# Nanobody mutations against a Deinococcus VapC ribonuclease

The starting design is a 112-residue nanobody (VHH) with no reliably predicted position on its target, the ribonuclease VapC from Deinococcus. All structures and binding effects described here are computed, and none is measured.

Target sequence: MSFSAVPLQYLLDTNICIFIIKNKPQTVRARFETLRPGEVGISAVTEAELLHGAYKSERVEHNLAAYYDFSAQMAVIAFDPQVTDAYGRIRAELERAGKPIGPLDFQIAATAVACGLTLVTNNVSEFERVPGLSVEDWTRANPS

Starting design: EVQLVESGGGLVQAGGSLRLSCVASGITGILQVVAWYRQPPGNERDWVATIPGDRAYYADSVKGRFTVSRDNAKNTLYLQMNSLEPEDTATYYCWDRQRLIWGQGTLVTVSS

Backbone model:
């Protein structure tokens, strides 16, 4: 079996990944499971946060296994020049507007904007400040 | 175009050993294929082992029996499988996380 190229559409933030891994709330994992391999990715920042959580835990190898099982079908998007350029623009713009977001959240948002992805997060109020970013919250009913 | 080719699978008796290879072609720079997965017949694909830097990590079911390594000069990832059990029967895949590609897999059958 091989996975064909499927357009990447969604970027998950760290909290959404944790909800999927723990299956709490169950609706988040259920939504994730409707998607095809390759439709969903995470930023390298989110991977770093999840790995940090695993390495600092009481059960390092167990939690690493949980992460790698979770991420088996997902892109991990590098913080490369197109993303770092978007980061600089977004951060400067939000800081001038007096509406900064968390430092790691700037990096996640920049990844989604640079790659044209919809960010999946339960922290909609923070990420709505980012110009050009589409946001969905899988912990709630579909907003339409 | 990047391609991943697994090899080294086959039929082996319980207690035996096999060495799998995953060769990546068409890449530039450092090999990003650092994990082995397997799909038992009729089941979902499971993580087996990874070596993201110079330290390897293993699923509990293979710890102590399997060893992953890589040779960046040859763009090759290896999986040494020892003390094989019938439950290790699966198609084994390597995965390039950066490019979202899997190889075609190599079948390992462990007979009792």
């Amino acid at each position: 079996m091989s996975f064909s190229a499927v357009p990447l559409q969604y970027l998950l933030d760290t909290n959404i990944c944790i909800f999927i891994i723990k299956n709490k709330p169950q609706t988040v994992r259920a939504r994730f499971e409707t998607l095809r391999p390759g439709e969903v990715g995470i930023s390298a920042v989110t991977e770093a946060e999840l790995l940090h959580g695993a390495y600092k835990s009481e059960r390092v190898e167990h939690n690493l296994a949980a992460y790698y099982d979770f991420s088996a079908q997902m892109a991990v998007i590098a913080f490369d020049p197109q993303v770092t350029d978007a980061y600089g623009r977004i951060r400067a713009e939000l800081e001038r507007a007096g509406k900064p977001i968390g430092p790691l959240d700037f990096q996640i948002a920049a990844t989604a904007v640079a790659c044209g992805l919809t960010l999946v997060t339960n922290n909609v109020s923070e990420f709505e400040r980012v110009p050009g970013l589409s946001v969905e919250d899988w912990t709630r009913a579909n907003p339409s | 175009e990047v391609q991943l080719v697994e090899s080294g699978g086959g039929l082996v008796q319980a207690g035996g050993s096999l060495r799998l290879s995953c060769v990546a072609s068409g890449i530039t720079g450092i090999l990003q294929v650092v994990a082995w997965y397997r799909q038992p017949p009729g089941n979902e694909r499971d993580w087996v082992a990874t070596i993201p830097g110079d330290r390897a990590y293993y699923a509990d079911s293979v710890k102590g029996r399997f060893t992953v390594s890589r040779d960046n000069a040859k763009n090759t990832l290896y999986l040494q499988m020892n003390s094989l059990e019938p439950e290790d029967t699966a198609t084994y895949y390597c995965w390039d996380r950066q490019r979202l590609i899997w190889g075609q897999g190599t079948l390992v059958t462990v007979s009792s």

Residues are numbered sequentially along each chain, without an antibody numbering scheme. Mutations always refer to the nanobody. Each variant is built on, and compared with, the best design so far, called the incumbent.

## Variant 1: R97Y

R97Y exchanges a positively charged CDR3 residue, with no assignable contacts, for an aromatic one. Predicted binding is reduced, and the starting design remains the incumbent. The variant also lacks a defined pose, so contacts cannot explain the difference.

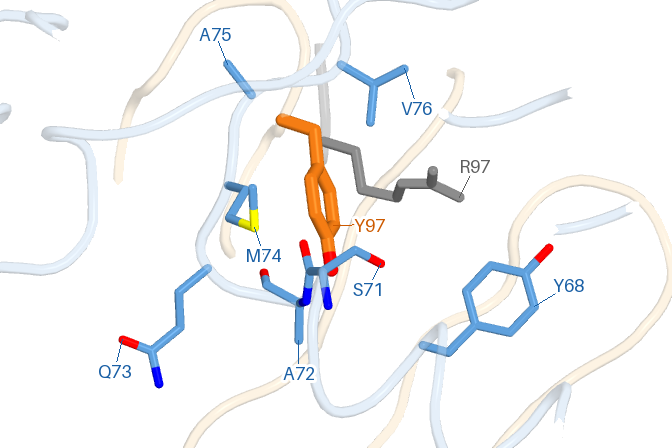
R97Y near target Y68, S71, A72 and V76, with the old side chain in gray, the new one in orange and target residues in blue. These views use one predicted model apiece and draw its polar contacts as dashes; the text goes by what most predictions agree on, which may be fewer bonds.

## Variant 2: T50R + Y57F + R97G

In CDR2, T50R adds a long cation and Y57F removes a hydroxyl, while R97G deletes a CDR3 side chain. None of the original residues has a known partner. The combination reduces predicted binding and is discarded. Its placement stays uncertain, and the three effects cannot be separated.

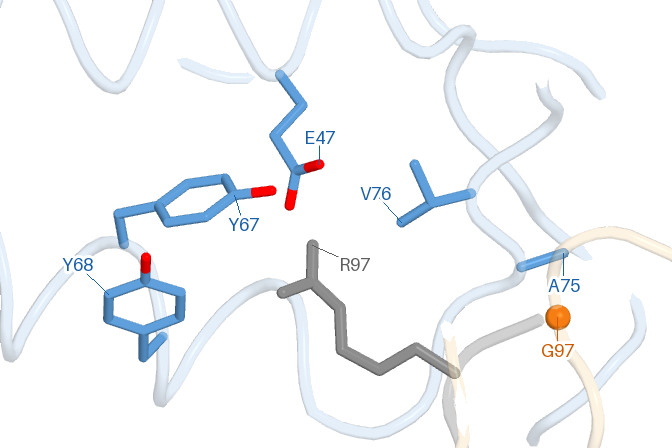
R97G with target E47, Y67, Y68 and V76.

## Variant 3: P52W + W95T + R97K

P52W adds a large ring to CDR2, W95T removes one from CDR3, and R97K keeps the charge on a different group. The old residues have no established contacts. Predicted binding falls, leaving the incumbent in place. No dependable interface emerges to show why.

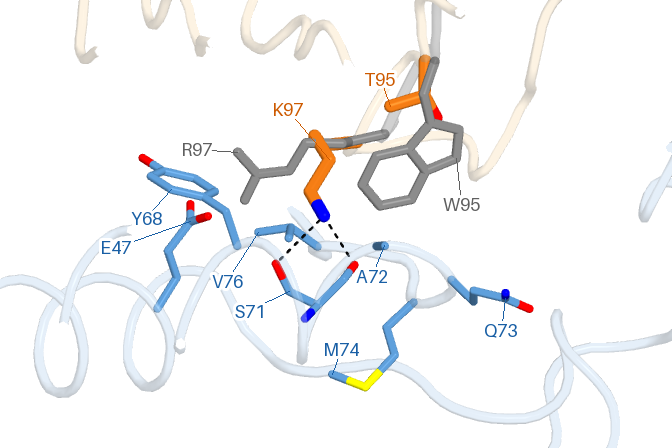
R97K and W95T with target E47, Y68, A72 and Q73.

## Variant 4: Y57R + R97K + L100K

These mutations put basic side chains at one CDR2 and two CDR3 positions whose partners are undefined. The variant is dropped, as predicted binding is reduced. The added positive charge comes with no settled binding mode.

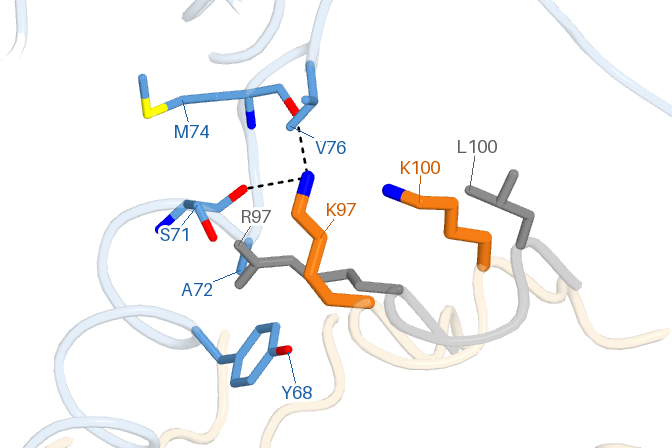
R97K and L100K near target Y68, S71 and V76, with the old binder laid onto the new pose.

## Variant 5: P52M + W95Q + R97L

A flexible methionine replaces the CDR2 proline, while CDR3 trades tryptophan for glutamine and arginine for leucine. Again, the original contacts are unknown. Reduced predicted binding keeps the starting design as incumbent. The nanobody's position remains unresolved, and so does the cause.

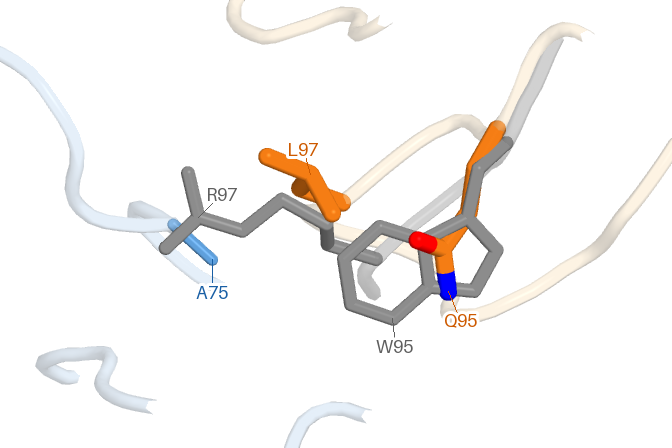
R97L and W95Q near target A75, with the old binder laid onto the new pose.

## Variant 6: Y58F + Q98E + R99H

Y58F removes a CDR2 hydroxyl, and Q98E and R99H make CDR3 less positive. None of the replaced residues has an identifiable partner. Predicted binding is greatly improved, and this variant becomes the incumbent.

The nanobody now adopts a defined pose, with its T50, P52 and Y57 against target Y68 and its R97 paired with target E47. The new residues contribute little directly: F58 only grazes target A65, and E98 and H99 make no persistent contact. The benefit may come indirectly, through loop shape or charge, and cannot be assigned to any one mutation.

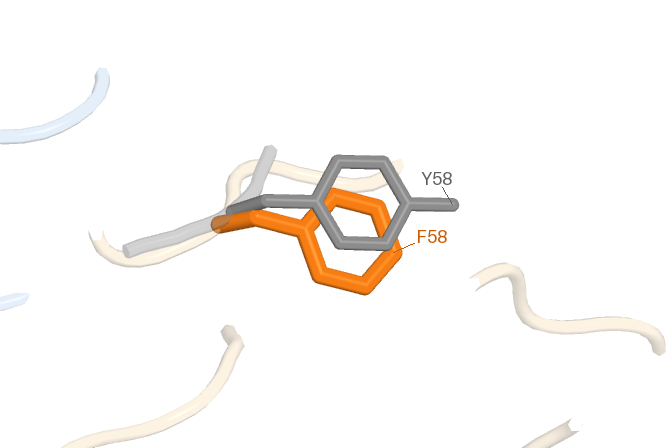
Y58F, with the old binder laid onto the new pose and no target residue close enough to be drawn.

## Variant 7: Y57K

Y57 in CDR2 lies against target L64 and Y68, and Y57K replaces its ring with a flexible, charged chain. Predicted binding is sharply reduced, so variant 6 stands. The defined pose disappears, probably because lysine cannot cover this nonpolar helical surface as a broad ring does.

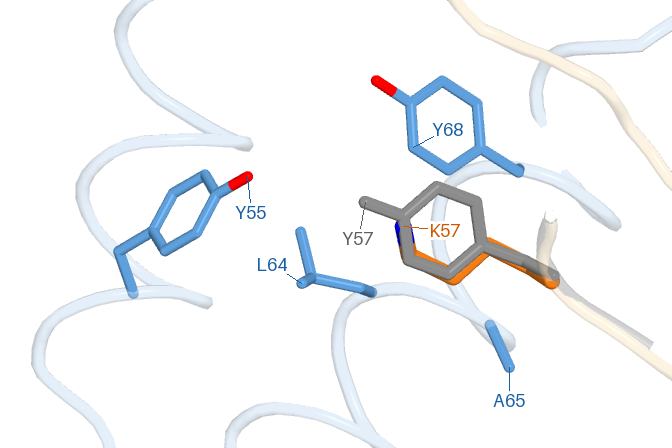
Y57K near target Y55, L64, A65 and Y68, with the variant laid onto the earlier design's pose.

## Variant 8: Y57G

Y57G removes the side chain resting on target L64 and Y68 altogether. A large reduction in predicted binding follows, and the mutation is discarded. The nanobody is no longer reliably placed. Since glycine adds no charge, the missing ring is a plausible cause shared with Y57K.

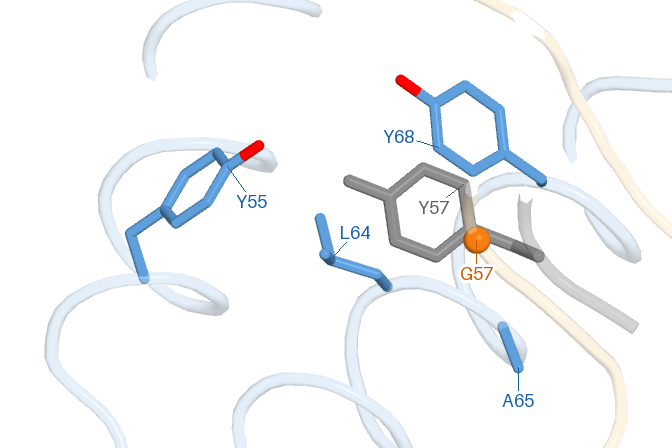
Y57G with target Y55, L64, A65 and Y68.

## Variant 9: R55V + Y57S + L100K

In CDR2, R55 brushes target Y55 and Y57 covers target L64 and Y68. In CDR3, L100 rests on target A75. Replacing them with valine, serine and lysine, respectively, strongly reduces predicted binding, and the incumbent is retained. No clear pose survives. Losing the ring at position 57 could suffice, so little can be inferred about the other two mutations.

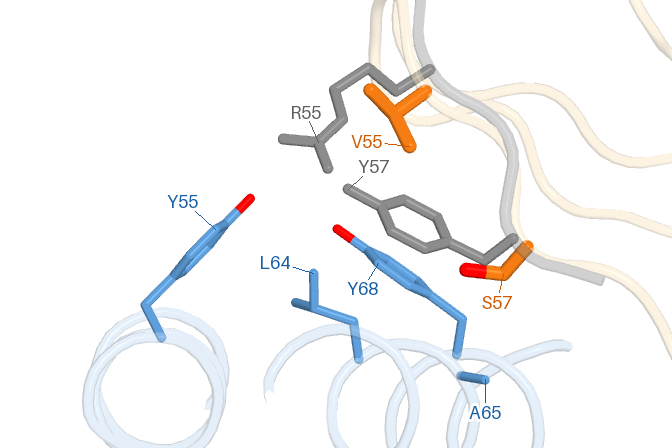
Y57S and R55V with target Y55, L64, A65 and Y68.

## Variant 10: R97N

R97 in CDR3 forms a salt bridge with target E47 and lies along target A72 and V76. R97N substitutes a short, neutral amide. Predicted binding is much reduced, and arginine stays. The pose becomes uncertain, suggesting that polarity is not enough without arginine's reach and charge.

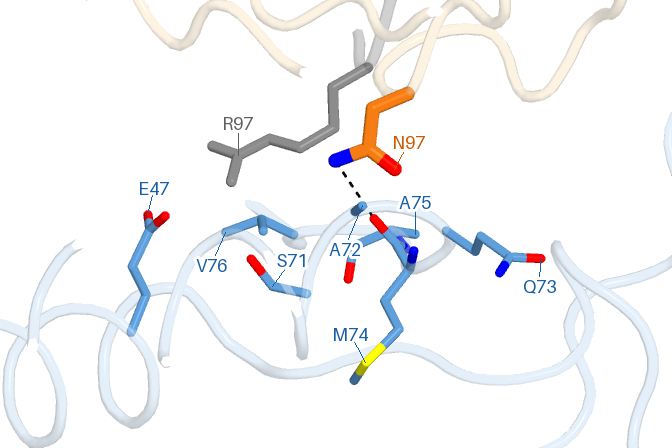
R97N with target E47, S71, A72 and V76.

## Variant 11: R97V

R97V puts a small, branched hydrocarbon in place of the arginine that reaches past target A72 and V76 to target E47. This variant is set aside with greatly reduced predicted binding. It has no dependable pose. Valine might suit the nonpolar neighbors, but it offers nothing to the glutamate.

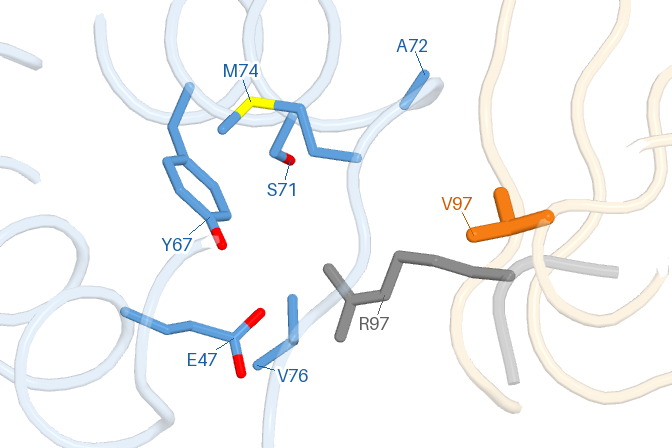
R97V with target E47, Y67, A72 and V76.

## Variant 12: R97I

R97I places a somewhat larger hydrophobic group at the position contacting target E47, A72 and V76. Predicted binding again drops steeply, and variant 6 remains the incumbent. The interface is undefined, so extra nonpolar bulk apparently cannot replace the salt bridge.

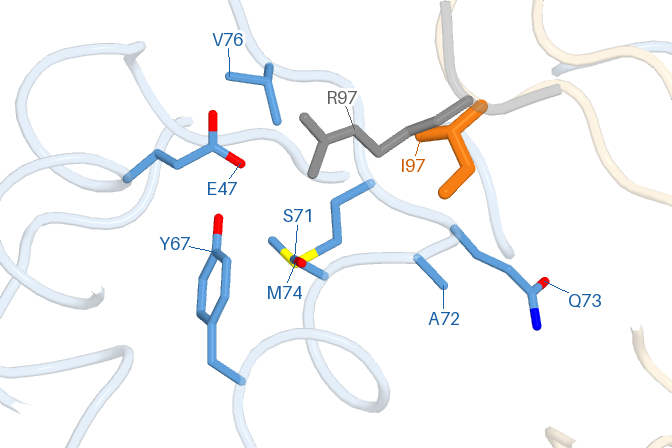
R97I near target E47, S71, A72 and V76, with the variant laid onto the earlier design's pose.

## Variant 13: R55M + Y57G + L100I

R55M neutralizes a residue that lightly touches target Y55, Y57G removes the ring on target L64 and Y68, and L100I reshapes the side chain on target A75. Together they markedly reduce predicted binding and are not kept. The pose is lost, as with Y57G alone, and the accompanying mutations do not rescue it.

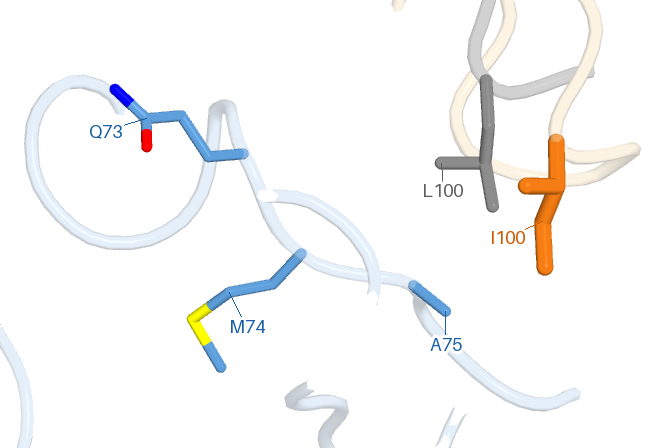
L100I with target Q73, M74 and A75.

## Variant 14: T50V

T50 in CDR2 lies against target Y68 and hydrogen-bonds to its backbone. T50V keeps the shape but swaps the hydroxyl for a methyl group. Predicted binding is greatly reduced, so threonine is retained.

V50 still touches target Y68, but the hydrogen bond is gone and the nanobody shifts. Its framework Y37 loses both packing and a hydrogen bond with target Q73, and its W47 leaves target Y68, although its W95 gains contact with target A72. The hydroxyl probably holds the wider interface in register.

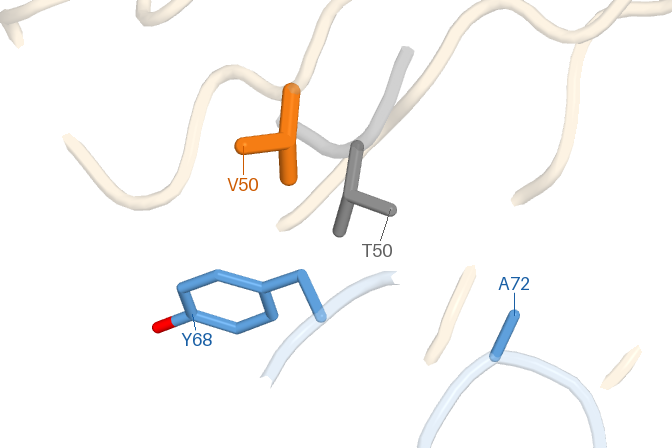
T50V with target Y68 and A72.

## Variant 15: P52I

P52 sets its compact ring against target Y68, and P52I introduces a branched side chain with a freer backbone. The result is a large reduction in predicted binding, and the incumbent stands. With the pose no longer defined, a likely explanation is that proline both fits the tyrosine and shapes CDR2.

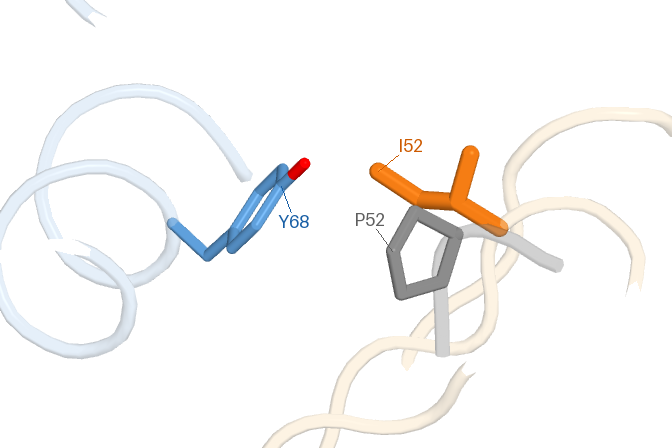
P52I with target Y68.

## Variant 16: A56G

A56G removes a methyl group from a CDR2 residue with no lasting target contact. Predicted binding is improved, and this variant, which retains Y58F + Q98E + R99H, becomes the incumbent.

G56 has no lasting contact either, and framework W102 loses its packing against target F3, so contacts do not explain the gain. Glycine may allow a more favorable backbone conformation beside the nanobody's Y57.

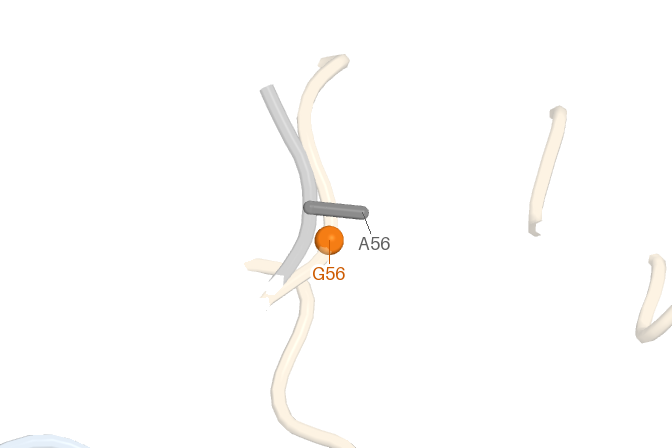
A56G, with no target residue close enough to be drawn.

## Variant 17: T50V

T50V is now made in the G56 background, where T50 still contacts target Y68 and hydrogen-bonds to its backbone. Predicted binding is strongly reduced, and variant 16 is kept.

Valine preserves the packing but not the hydrogen bond, and the pose shifts. The nanobody's Y37 again loses its hold on target Q73, while its Y57 leaves target Y68 and picks up target E61. Displacement in both backgrounds supports an anchoring role for the hydroxyl.

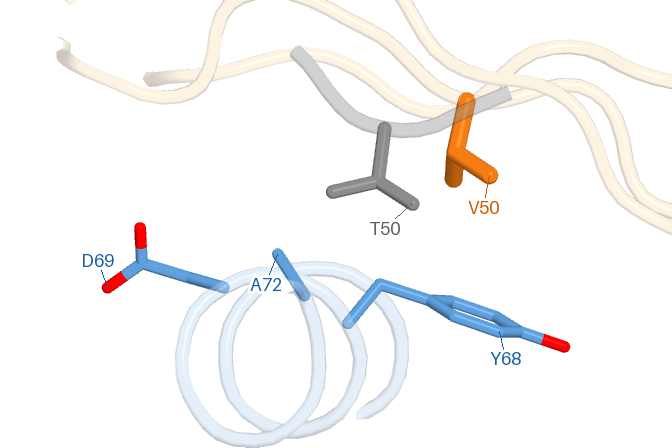
T50V with target Y68, D69 and A72.

## Variant 18: Y57L + R97K + L100P

Y57L replaces the ring on target L64 and Y68 with an aliphatic group. R97K alters the residue that pairs with target E47, hydrogen-bonds to target S71 and lies along target A72 and V76. L100P constrains a position that here only skims target G38 and Q73.

Predicted binding is greatly reduced, and the incumbent is retained. No reliable pose remains, despite the conserved hydrophobicity at 57 and charge at 97. Side-chain shape may matter at either site, or proline may distort CDR3, but the effects are not isolated.

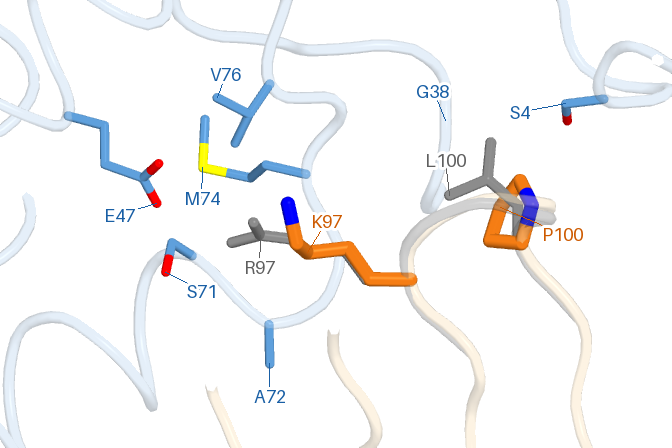
R97K and L100P near target G38, E47, S71 and V76, with the variant laid onto the earlier design's pose.

## The final design and what the target favors

The best design overall is variant 16, carrying A56G + Y58F + Q98E + R99H. Its predicted binding is greatly improved over the start, and its interface is modelled with confidence.

Final design: EVQLVESGGGLVQAGGSLRLSCVASGITGILQVVAWYRQPPGNERDWVATIPGDRGYFADSVKGRFTVSRDNAKNTLYLQMNSLEPEDTATYYCWDREHLIWGQGTLVTVSS

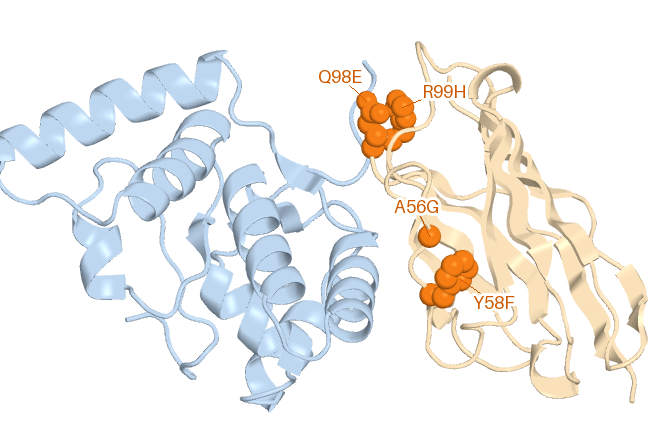
The whole final complex, with the target in pale blue, the binder in pale orange and side chains that differ from the start as orange spheres.

The predictions favor a nanobody that covers the target helix from L64 to A72 and the adjoining Q73. Around target Y68, CDR2 is best served by a small hydrogen-bonding side chain at 50 (threonine), a compact ring at 52 (proline) and a broad aromatic at 57 (tyrosine). In CDR3, position 97 favors arginine, whose length and charged tip let it pass target A72 and V76 and engage target S71 and E47.

Other nanobody aromatics complete the modelled interface, although none is mutated alone. W47 covers target A65, Y68 and D69. Y37 contacts target A72 and hydrogen-bonds to target Q73. W95 rests on target P37 and Q73 and hydrogen-bonds to the backbone of target A72, and W102 also contacts target Q73.

The predictions argue against removing the hydroxyl at 50, replacing proline 52 with isoleucine, giving up the ring at 57 or placing a shorter, neutral residue at 97. They favor keeping these contact residues and tuning their neighbors, as with glycine at 56 and the combination of F58, E98 and H99, which themselves make little or no contact with the target.